This site on a DUF3788 domain-containing protein from Bacillota poses a mixed chemical problem. Its strands expose aromatic and aliphatic side chains, while lysines, acidic groups and loop backbone lie close by. A binder has to cover the greasy surface without stranding polar groups that would otherwise face water.

The target sequence is: MENIKREELEKLVEIDKVNTFYNIVNEITKLYDMEQVWNNGGKKWTYEYKFRKSGKTLCAFYFKDNTLGFMIIFGKDERSKLEEIRNELSSDVLETYDNAQTYHDGKWVMFDITDNSILEDLKKLLLIKRKPNRK

The starting design, a 73-residue helical minibinder, is: DEEYKEEILDDMAWKLFFVLQNADDSEESKKAFKELRAIYAEVYQKMDEMSEEEAEKLHKKFEKKVEEILKKQ

Modelled complex:
């Protein structure tokens, strides 16, 4: 899928969420040198934006009408690592994490993104999945 | 090697999520989703014993079923 332009995103979500999306993408890009790919979001979502390297996905953003989502899948070992840093995470992030569904070998955690308030916690979660490869 | 099979499992996990978000709640879709999860489970459970060639065949089967489900939506 070709790059989705800002004006297309602004048709789906408020400009504050579009600005938040670009800010979080920029912050992740400062830490991770990865492919960033737009995909069709399918029936339920309009767009998907993935960070990928070496055949693995670090995280993905999802857009639909009035909604910006941020998705991480935690495997068994990664869930154990999260428990080691639980005290460092905000209650809002932990509530979302604890309520997320666990399937076979994956816990599917979708955060509803409205602003930058959980950005630092998101960075801690990404560190569980992969060490930064930029810097 | 083990790294390649882990890549397949990661890809399948994200595709399972995508299907779950996009499939309707019809019995046909529920059956199709169950079949996808069975393929995932086979790769996961047999990863140490499974050849890369066998894992690749299951991955392609998985991807084809995903495409079929999404086209019907």
């Amino acid at each position: 899928m070709e790059n989705i332009k800002r004006e297309e995103l602004e048709k789906l979500v408020e400009i504050d969420k579009v600005n938040t999306f670009y800010n979080i993408v920029n912050e992740i890009t400062k830490l991770y040198d990865m492919e960033q790919v737009w995909n069709n979001g399918g029936k339920k979502w309009t767009y998907e934006y993935k960070f990928r390297k070496s055949g693995k996905t670090l995280c993905a953003f999802y857009f639909k009408d009035n909604t910006l989502g941020f998705m991480i899948i935690f495997g068994k070992d990664e869930r154990s690592k999260l428990e080691e840093i639980r005290n460092e995470l905000s209650s809002d992030v932990l509530e979302t994490y604890d309520n997320a569904q666990t399937y076979h070998d994956g816990k599917w955690v979708m955060f509803d993104i409205t602003d930058n308030s959980i950005l630092e916690d998101l960075k801690k979660l990404l560190l569980i999945k992969r060490k930064p490869n930029r810097k | 090697d083990e790294e390649y099979k882990e890549e397949i499992l990661d890809d399948m996990a994200w595709k399972l999520f995508f299907v779950l978000q996009n499939a309707d709640d019809s019995e046909e879709s529920k059956k199709a989703f169950k079949e996808l999860r069975a393929i995932y489970a086979e790769v996961y459970q047999k990863m140490d014993e499974m050849s890369e060639e066998e894992a690749e065949k299951l991955h392609k089967k998985f991807e084809k079923k995903v495409e079929e489900i999404l086209k019907k939506q």

The binder's first helix lies across the target's strands, and its second meets the loop around target H104. All structures here are models, and every effect on binding is computed from them rather than measured. Each trial is compared with the working design, the best one so far.

## Trial 1: A23V

Binder A23 sits in a loop and has no lasting contact with the target. The swap A23V is predicted to improve binding, and it enters the working design. Valine makes no steady contact either, so the interface does not explain the gain.

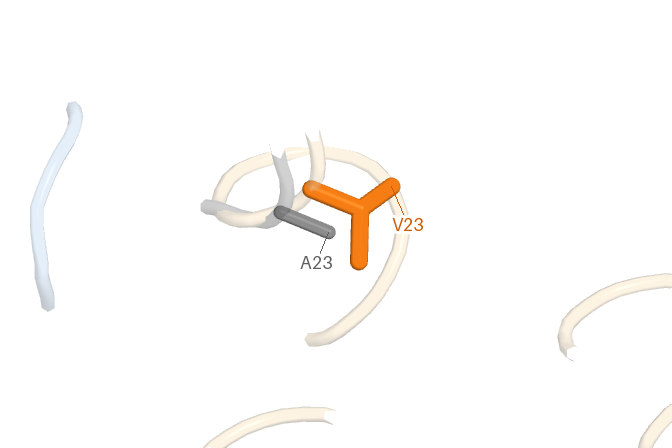
A23V is shown with the old side chain in gray and the new one in orange; target residues, blue in these close-ups, are too distant to appear here. These views use one predicted model apiece and draw its polar contacts as dashes; some don't hold up in repeat predictions, and the text doesn't count them.

## Trial 2: W14D/F18H

In the first helix, binder W14 rests against target K50, T57, C59, A60, Y62, M71 and I73, while F18 covers target G41 and G42. W14D/F18H is expected to reduce affinity greatly and is discarded. The model no longer places the binder with any certainty. Replacing a broad indole with a small charged group on a largely nonpolar surface is the likeliest cause, although the histidine may contribute.

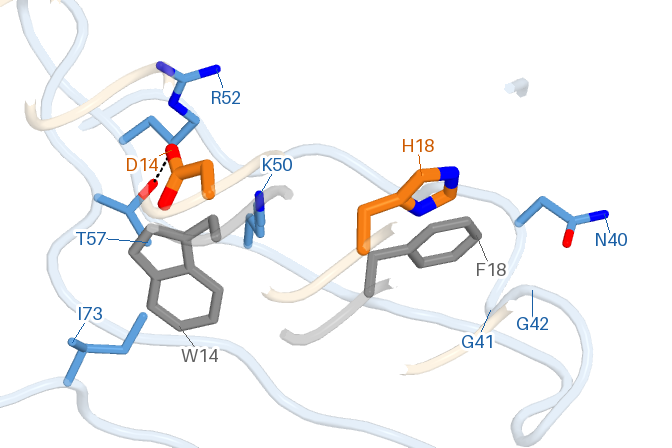
W14D/F18H is shown with target G41, G42, K50, T57 and I73.

## Trial 3: Q21N

Near the end of the first helix, binder Q21 hydrogen-bonds to target K44 and leans on K44 and W45. Shortening it to asparagine leaves predicted affinity about the same, so the working design stands. N21 still touches K44, and its backbone hydrogen-bonds to the backbone of target K43 and K44, which may make up for the shorter reach.

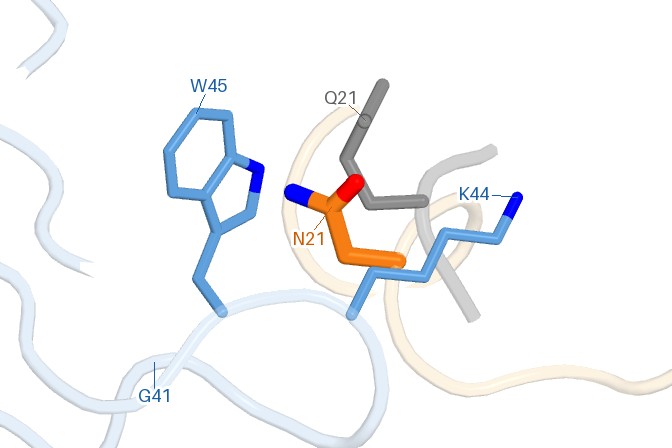
Q21N is shown with target G41, K44 and W45.

## Trial 4: N22M

The neighboring binder residue, N22, touches target G42 and K43 and hydrogen-bonds to the K43 backbone. N22M is predicted to impair binding and is set aside. Methionine keeps only the G42 contact, and binder W14 loses touch with target K50. In this setting, the nonpolar contact probably fails to repay the lost hydrogen bond.

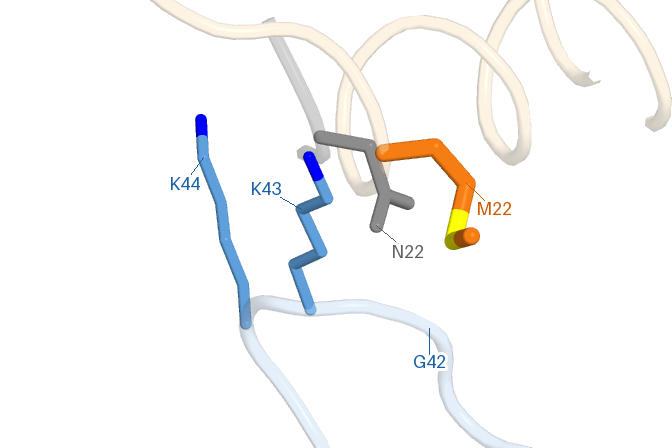
N22M is shown with target G42, K43 and K44.

## Trial 5: D10L/L16T

Binder D10 lies against target K56 and hydrogen-bonds to the T57 backbone; farther along the first helix, L16 touches target D105 and W108. D10L/L16T is predicted to be tolerated, with no gain, and is not kept. The binder shifts, leaving L10 just grazing the region around target I73 and T16 still against W108. Binder E7 takes over from E6 in a salt bridge to target K56, so the rearrangement may trade contacts of similar worth.

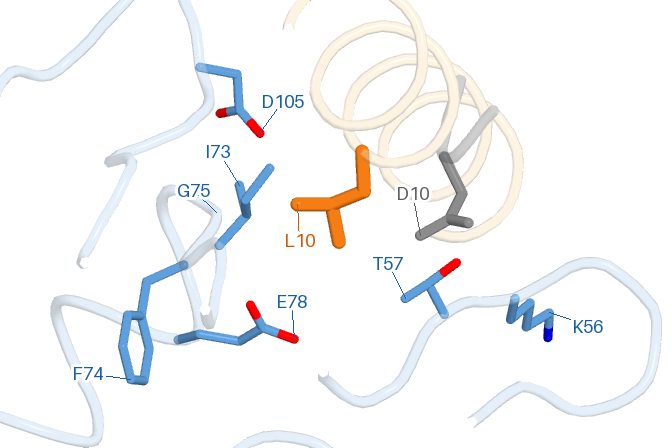
D10L is shown with target K56, T57, I73, E78 and D105.

## Trial 6: F18D/Q21N

Binder F18 lies over target G41 and G42, and Q21 contacts target K44 and W45. F18D/Q21N is favored by the calculation, and both swaps join the working design. D18 forms a salt bridge with target K50, despite the nearby negative charge of target E48, and N21 again makes backbone hydrogen bonds to K43 and K44.

Since Q21N alone was neutral, the gain probably comes from the aspartate or its combination with N21. Other charges change partners too: binder E7 now pairs with target K56, and binder D10 with target K129.

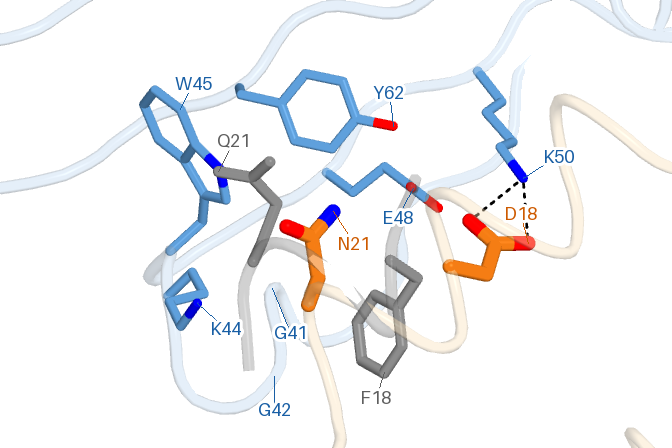
F18D/Q21N is shown with target G41, G42, K44, W45, E48 and K50.

## Trial 7: N22M

In the current working design, binder N22 only brushes target G42 and K43. With N22M, predicted affinity is higher, and the swap is kept. M22 settles against G42, while new contacts join binder L9 to target D105, binder L20 to target W108, and binder Y40 to the target Y103 backbone. Unlike in trial 4, the asparagine has no hydrogen bond to lose, which plausibly explains the reversal. A swap's value depends on its surroundings.

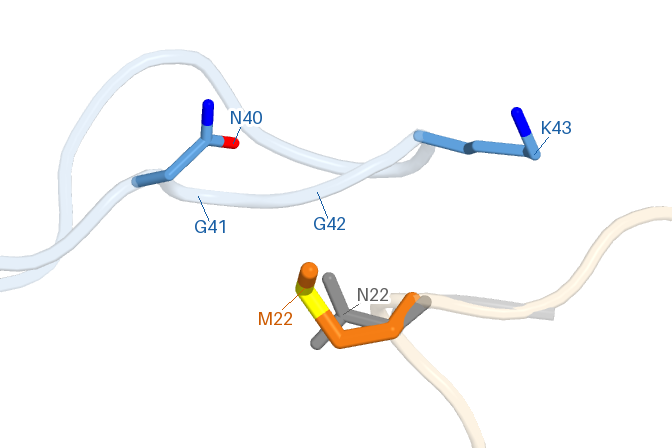
N22M is shown with target N40, G41, G42 and K43.

## Trial 8: L16Y/A41K

Binder L16 meets target W108, and A41, in the second helix, meets target H104. L16Y/A41K is disfavored by the calculation and is dropped. Y16 touches W108 and hydrogen-bonds to target Y103, K41 stays against H104, and binder K15 comes near the like charge of target R52. Added bulk may seat the helix less well, but this trial cannot separate the swaps.

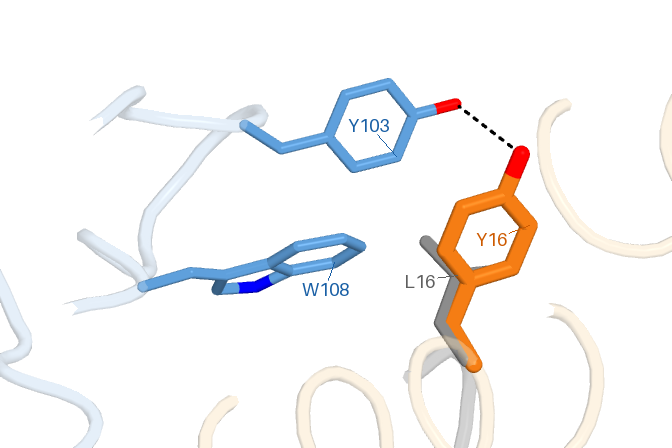
L16Y is shown with target Y103 and W108.

## Trial 9: L9Y

Binder L9, in the first helix, rests against target D105. L9Y is predicted to be severely damaging, and leucine stays. The tyrosine hydrogen-bonds to the D105 backbone, but binder Y40 loses its bonds to the backbone of target Y103 and G106. The larger ring may disturb how the second helix holds this loop, costing more than its own hydrogen bond earns.

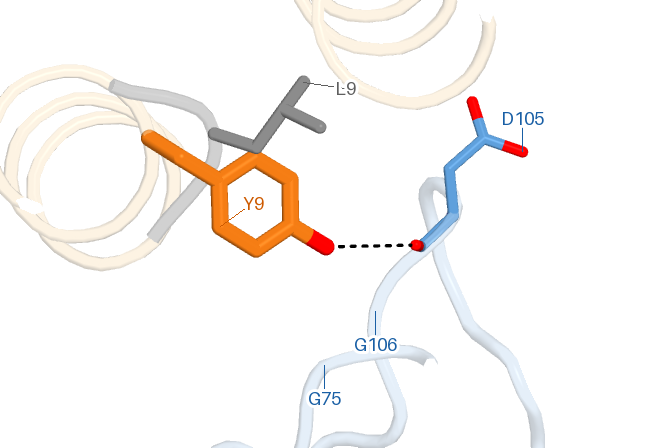
L9Y is shown with target G75, D105 and G106.

## Trial 10: R37F

On the second helix, binder R37 lies alongside target Y103. R37F is expected to enhance affinity and is carried forward. F37 contacts both Y103 and H104, although binder L20 loosens from target W108 and binder Y40 from target D105. A rigid phenyl ring probably suits these aromatic neighbors better than a flexible, charged arginine does.

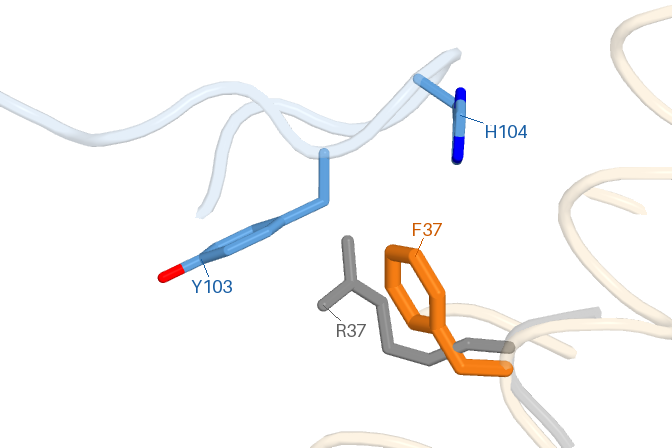
R37F is shown with target Y103 and H104.

## Trial 11: E6Q

Early in the first helix, binder E6 sits near the like charge of target D77. E6Q makes little difference to predicted binding and is not adopted. Glutamine hydrogen-bonds to D77, but water may screen charges at this edge well enough that there is little repulsion to relieve.

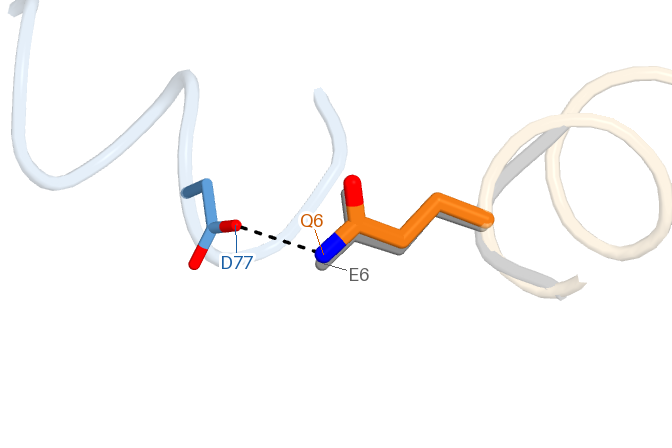
E6Q is shown with target D77.

## Trial 12: D10L

Binder D10 now forms a salt bridge with target K129 while lying near the negative charge of target E78. The calculation is indifferent to D10L, so aspartate remains. Leucine gives up both charge interactions and contacts target I73. These changes seem to cancel, consistent with the neutral result in trial 5.

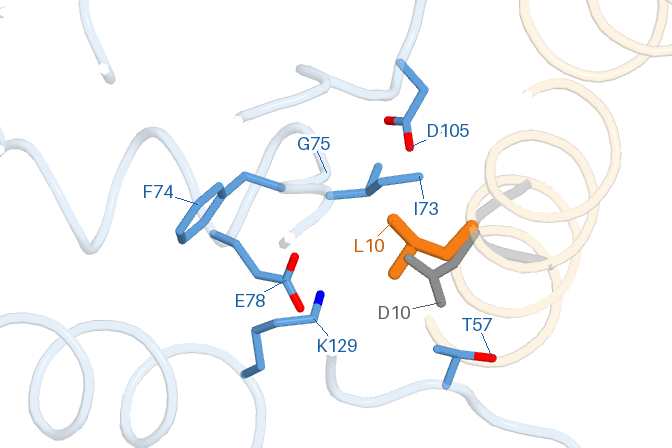
D10L is shown with target I73, E78, D105 and K129.

## Trial 13: Y40S

Binder Y40, on the second helix, lies against target Y103 and H104 and hydrogen-bonds to the backbone of Y103, D105 and G106. Predicted affinity is lower with Y40S, which is rejected. Serine scarcely reaches H104, and binder N21 loses contact with target W45. Serine keeps a hydroxyl, but apparently lacks the length to bring it to the loop, and it offers no ring for packing.

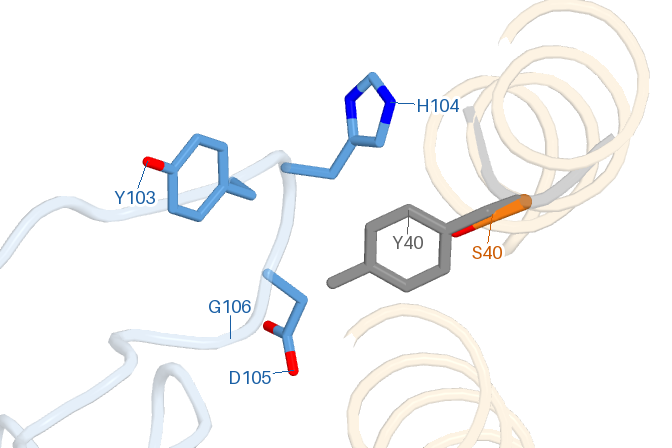
Y40S is shown with target Y103, H104, D105 and G106.

## Trial 14: E7D/F17Y

In the first helix, binder E7 forms a salt bridge with target K56, and F17 nestles among target Y62, M71, W108 and M110. E7D/F17Y is predicted to be tolerated without benefit, and neither swap is kept. Both residues retain their partners. Y17 adds a hydrogen bond to target W45, perhaps offset as binder N21 loses its W45 contact and its backbone bond to target K44.

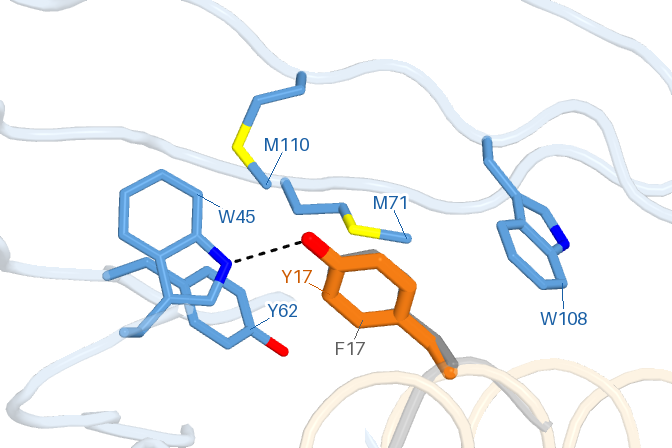
F17Y is shown with target W45, Y62, M71, W108 and M110.

## Trial 15: A41K

Binder A41 touches target H104, and this time its swap to lysine comes alone. Predicted affinity is essentially unchanged, so alanine stays. K41 keeps the same partner. This points to L16Y as the likelier liability in trial 8, though the working design has since gained F37.

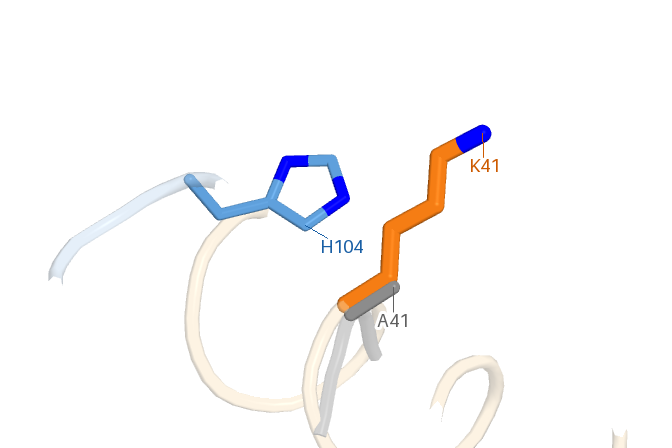
A41K is shown with target H104.

## Trial 16: L16T/L20K

Binder L16 rests on target W108, while L20, a turn later, lightly touches target K44 and W108. L16T/L20K is predicted to impair binding and is not retained. Both new residues contact W108, but binder F17 loses target M110 and binder N21 loses target W45. Because L16T was tolerated within trial 5, suspicion falls on placing a lysine beside this nonpolar patch, though neither swap is isolated.

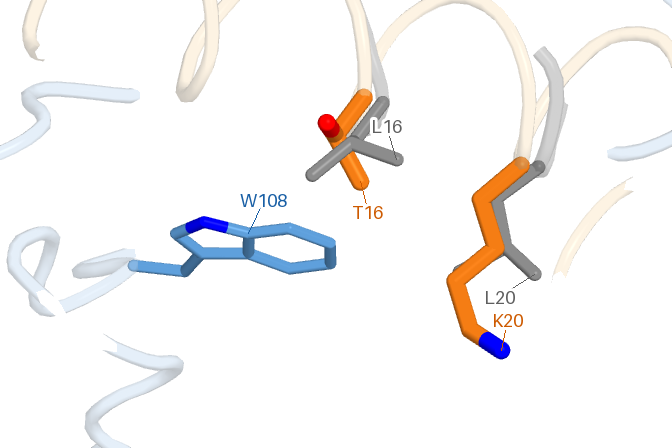
L16T/L20K is shown with target W108.

## Trial 17: E6K

Binder E6 still faces target D77, and E6K reverses its charge. No clear change in affinity is predicted, and the working design keeps glutamate. K6 lies against D77 and forms a salt bridge with it. With acidic, neutral and basic residues all faring alike, this position probably contributes little.

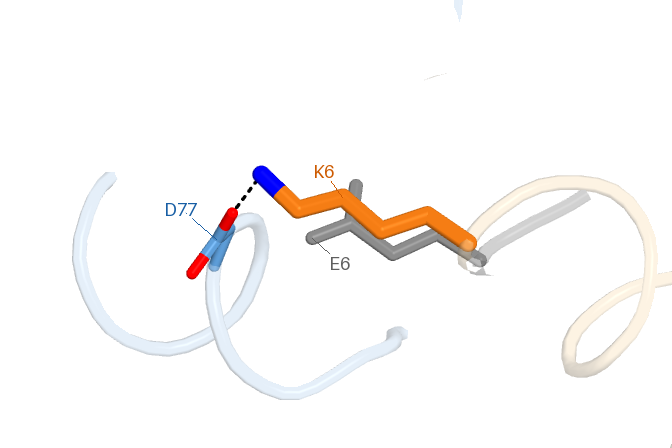
E6K is shown with target D77.

## Trial 18: Y44F

Binder Y44, on the second helix, contacts target H104 and D105. Y44F is neutral in the calculation and is not taken up. Phenylalanine touches the same residues, suggesting that the hydroxyl is dispensable.

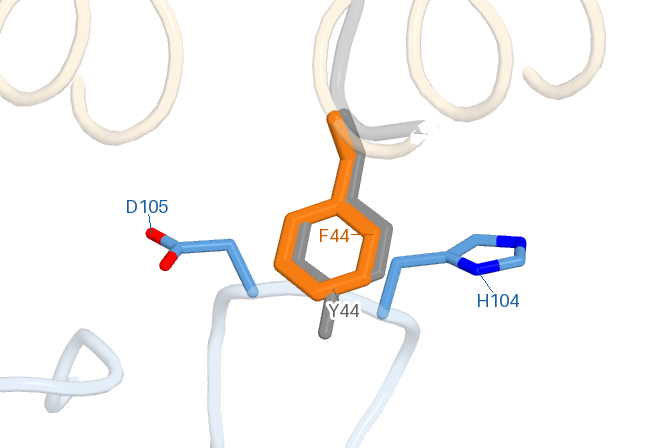
Y44F is shown with target H104 and D105.

## The final design

The best design overall is the one reached in trial 10, carrying F18D/Q21N/N22M/A23V/R37F. Its predicted affinity is much higher than that of the starting design, and its interface is modeled with confidence.

Its sequence is: DEEYKEEILDDMAWKLFDVLNMVDDSEESKKAFKELFAIYAEVYQKMDEMSEEEAEKLHKKFEKKVEEILKKQ

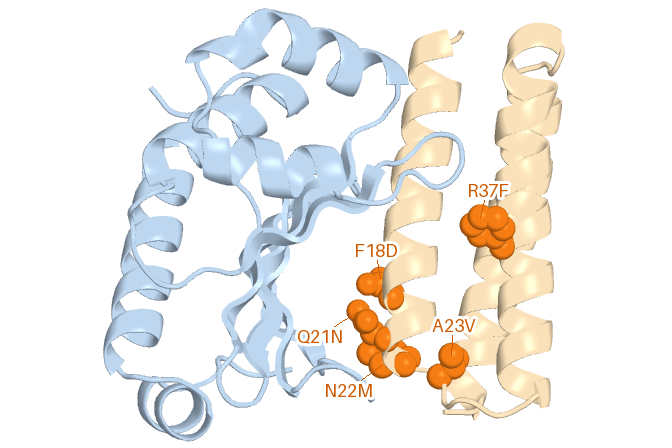
The final complex is shown with the target in pale blue, the binder in pale orange, and side chains that differ from the start as orange spheres.

## What this target wants from a binder

The predictions favor aromatic side chains over the target's strands: tryptophan at binder position 14, spanning target C59, A60, M71 and I73, and phenylalanine or tyrosine at 17, among target Y62, M71, W108 and M110. At the target's Y103–G106 loop, they favor phenylalanine at binder position 37 and tyrosine at 40, whose backbone partners serine cannot reach. Either of those aromatics serves at 44.

Around this core, the calculations prefer aspartate at binder position 18, near target K50 and tested alongside N21. Methionine at 22 is favored once the asparagine there has no hydrogen bond to give up, and valine at 23 is favored for reasons the contacts do not reveal. Binder positions 6, 7, 10 and 41 tolerate the alternatives tried.

The predictions argue against tyrosine at binder position 9 and against shrinking Y40. From paired swaps, they also caution against aspartate at 14, tyrosine at 16 and lysine at 20. An added hydrogen bond or salt bridge is not enough in itself, and is worth judging by which existing contacts survive it.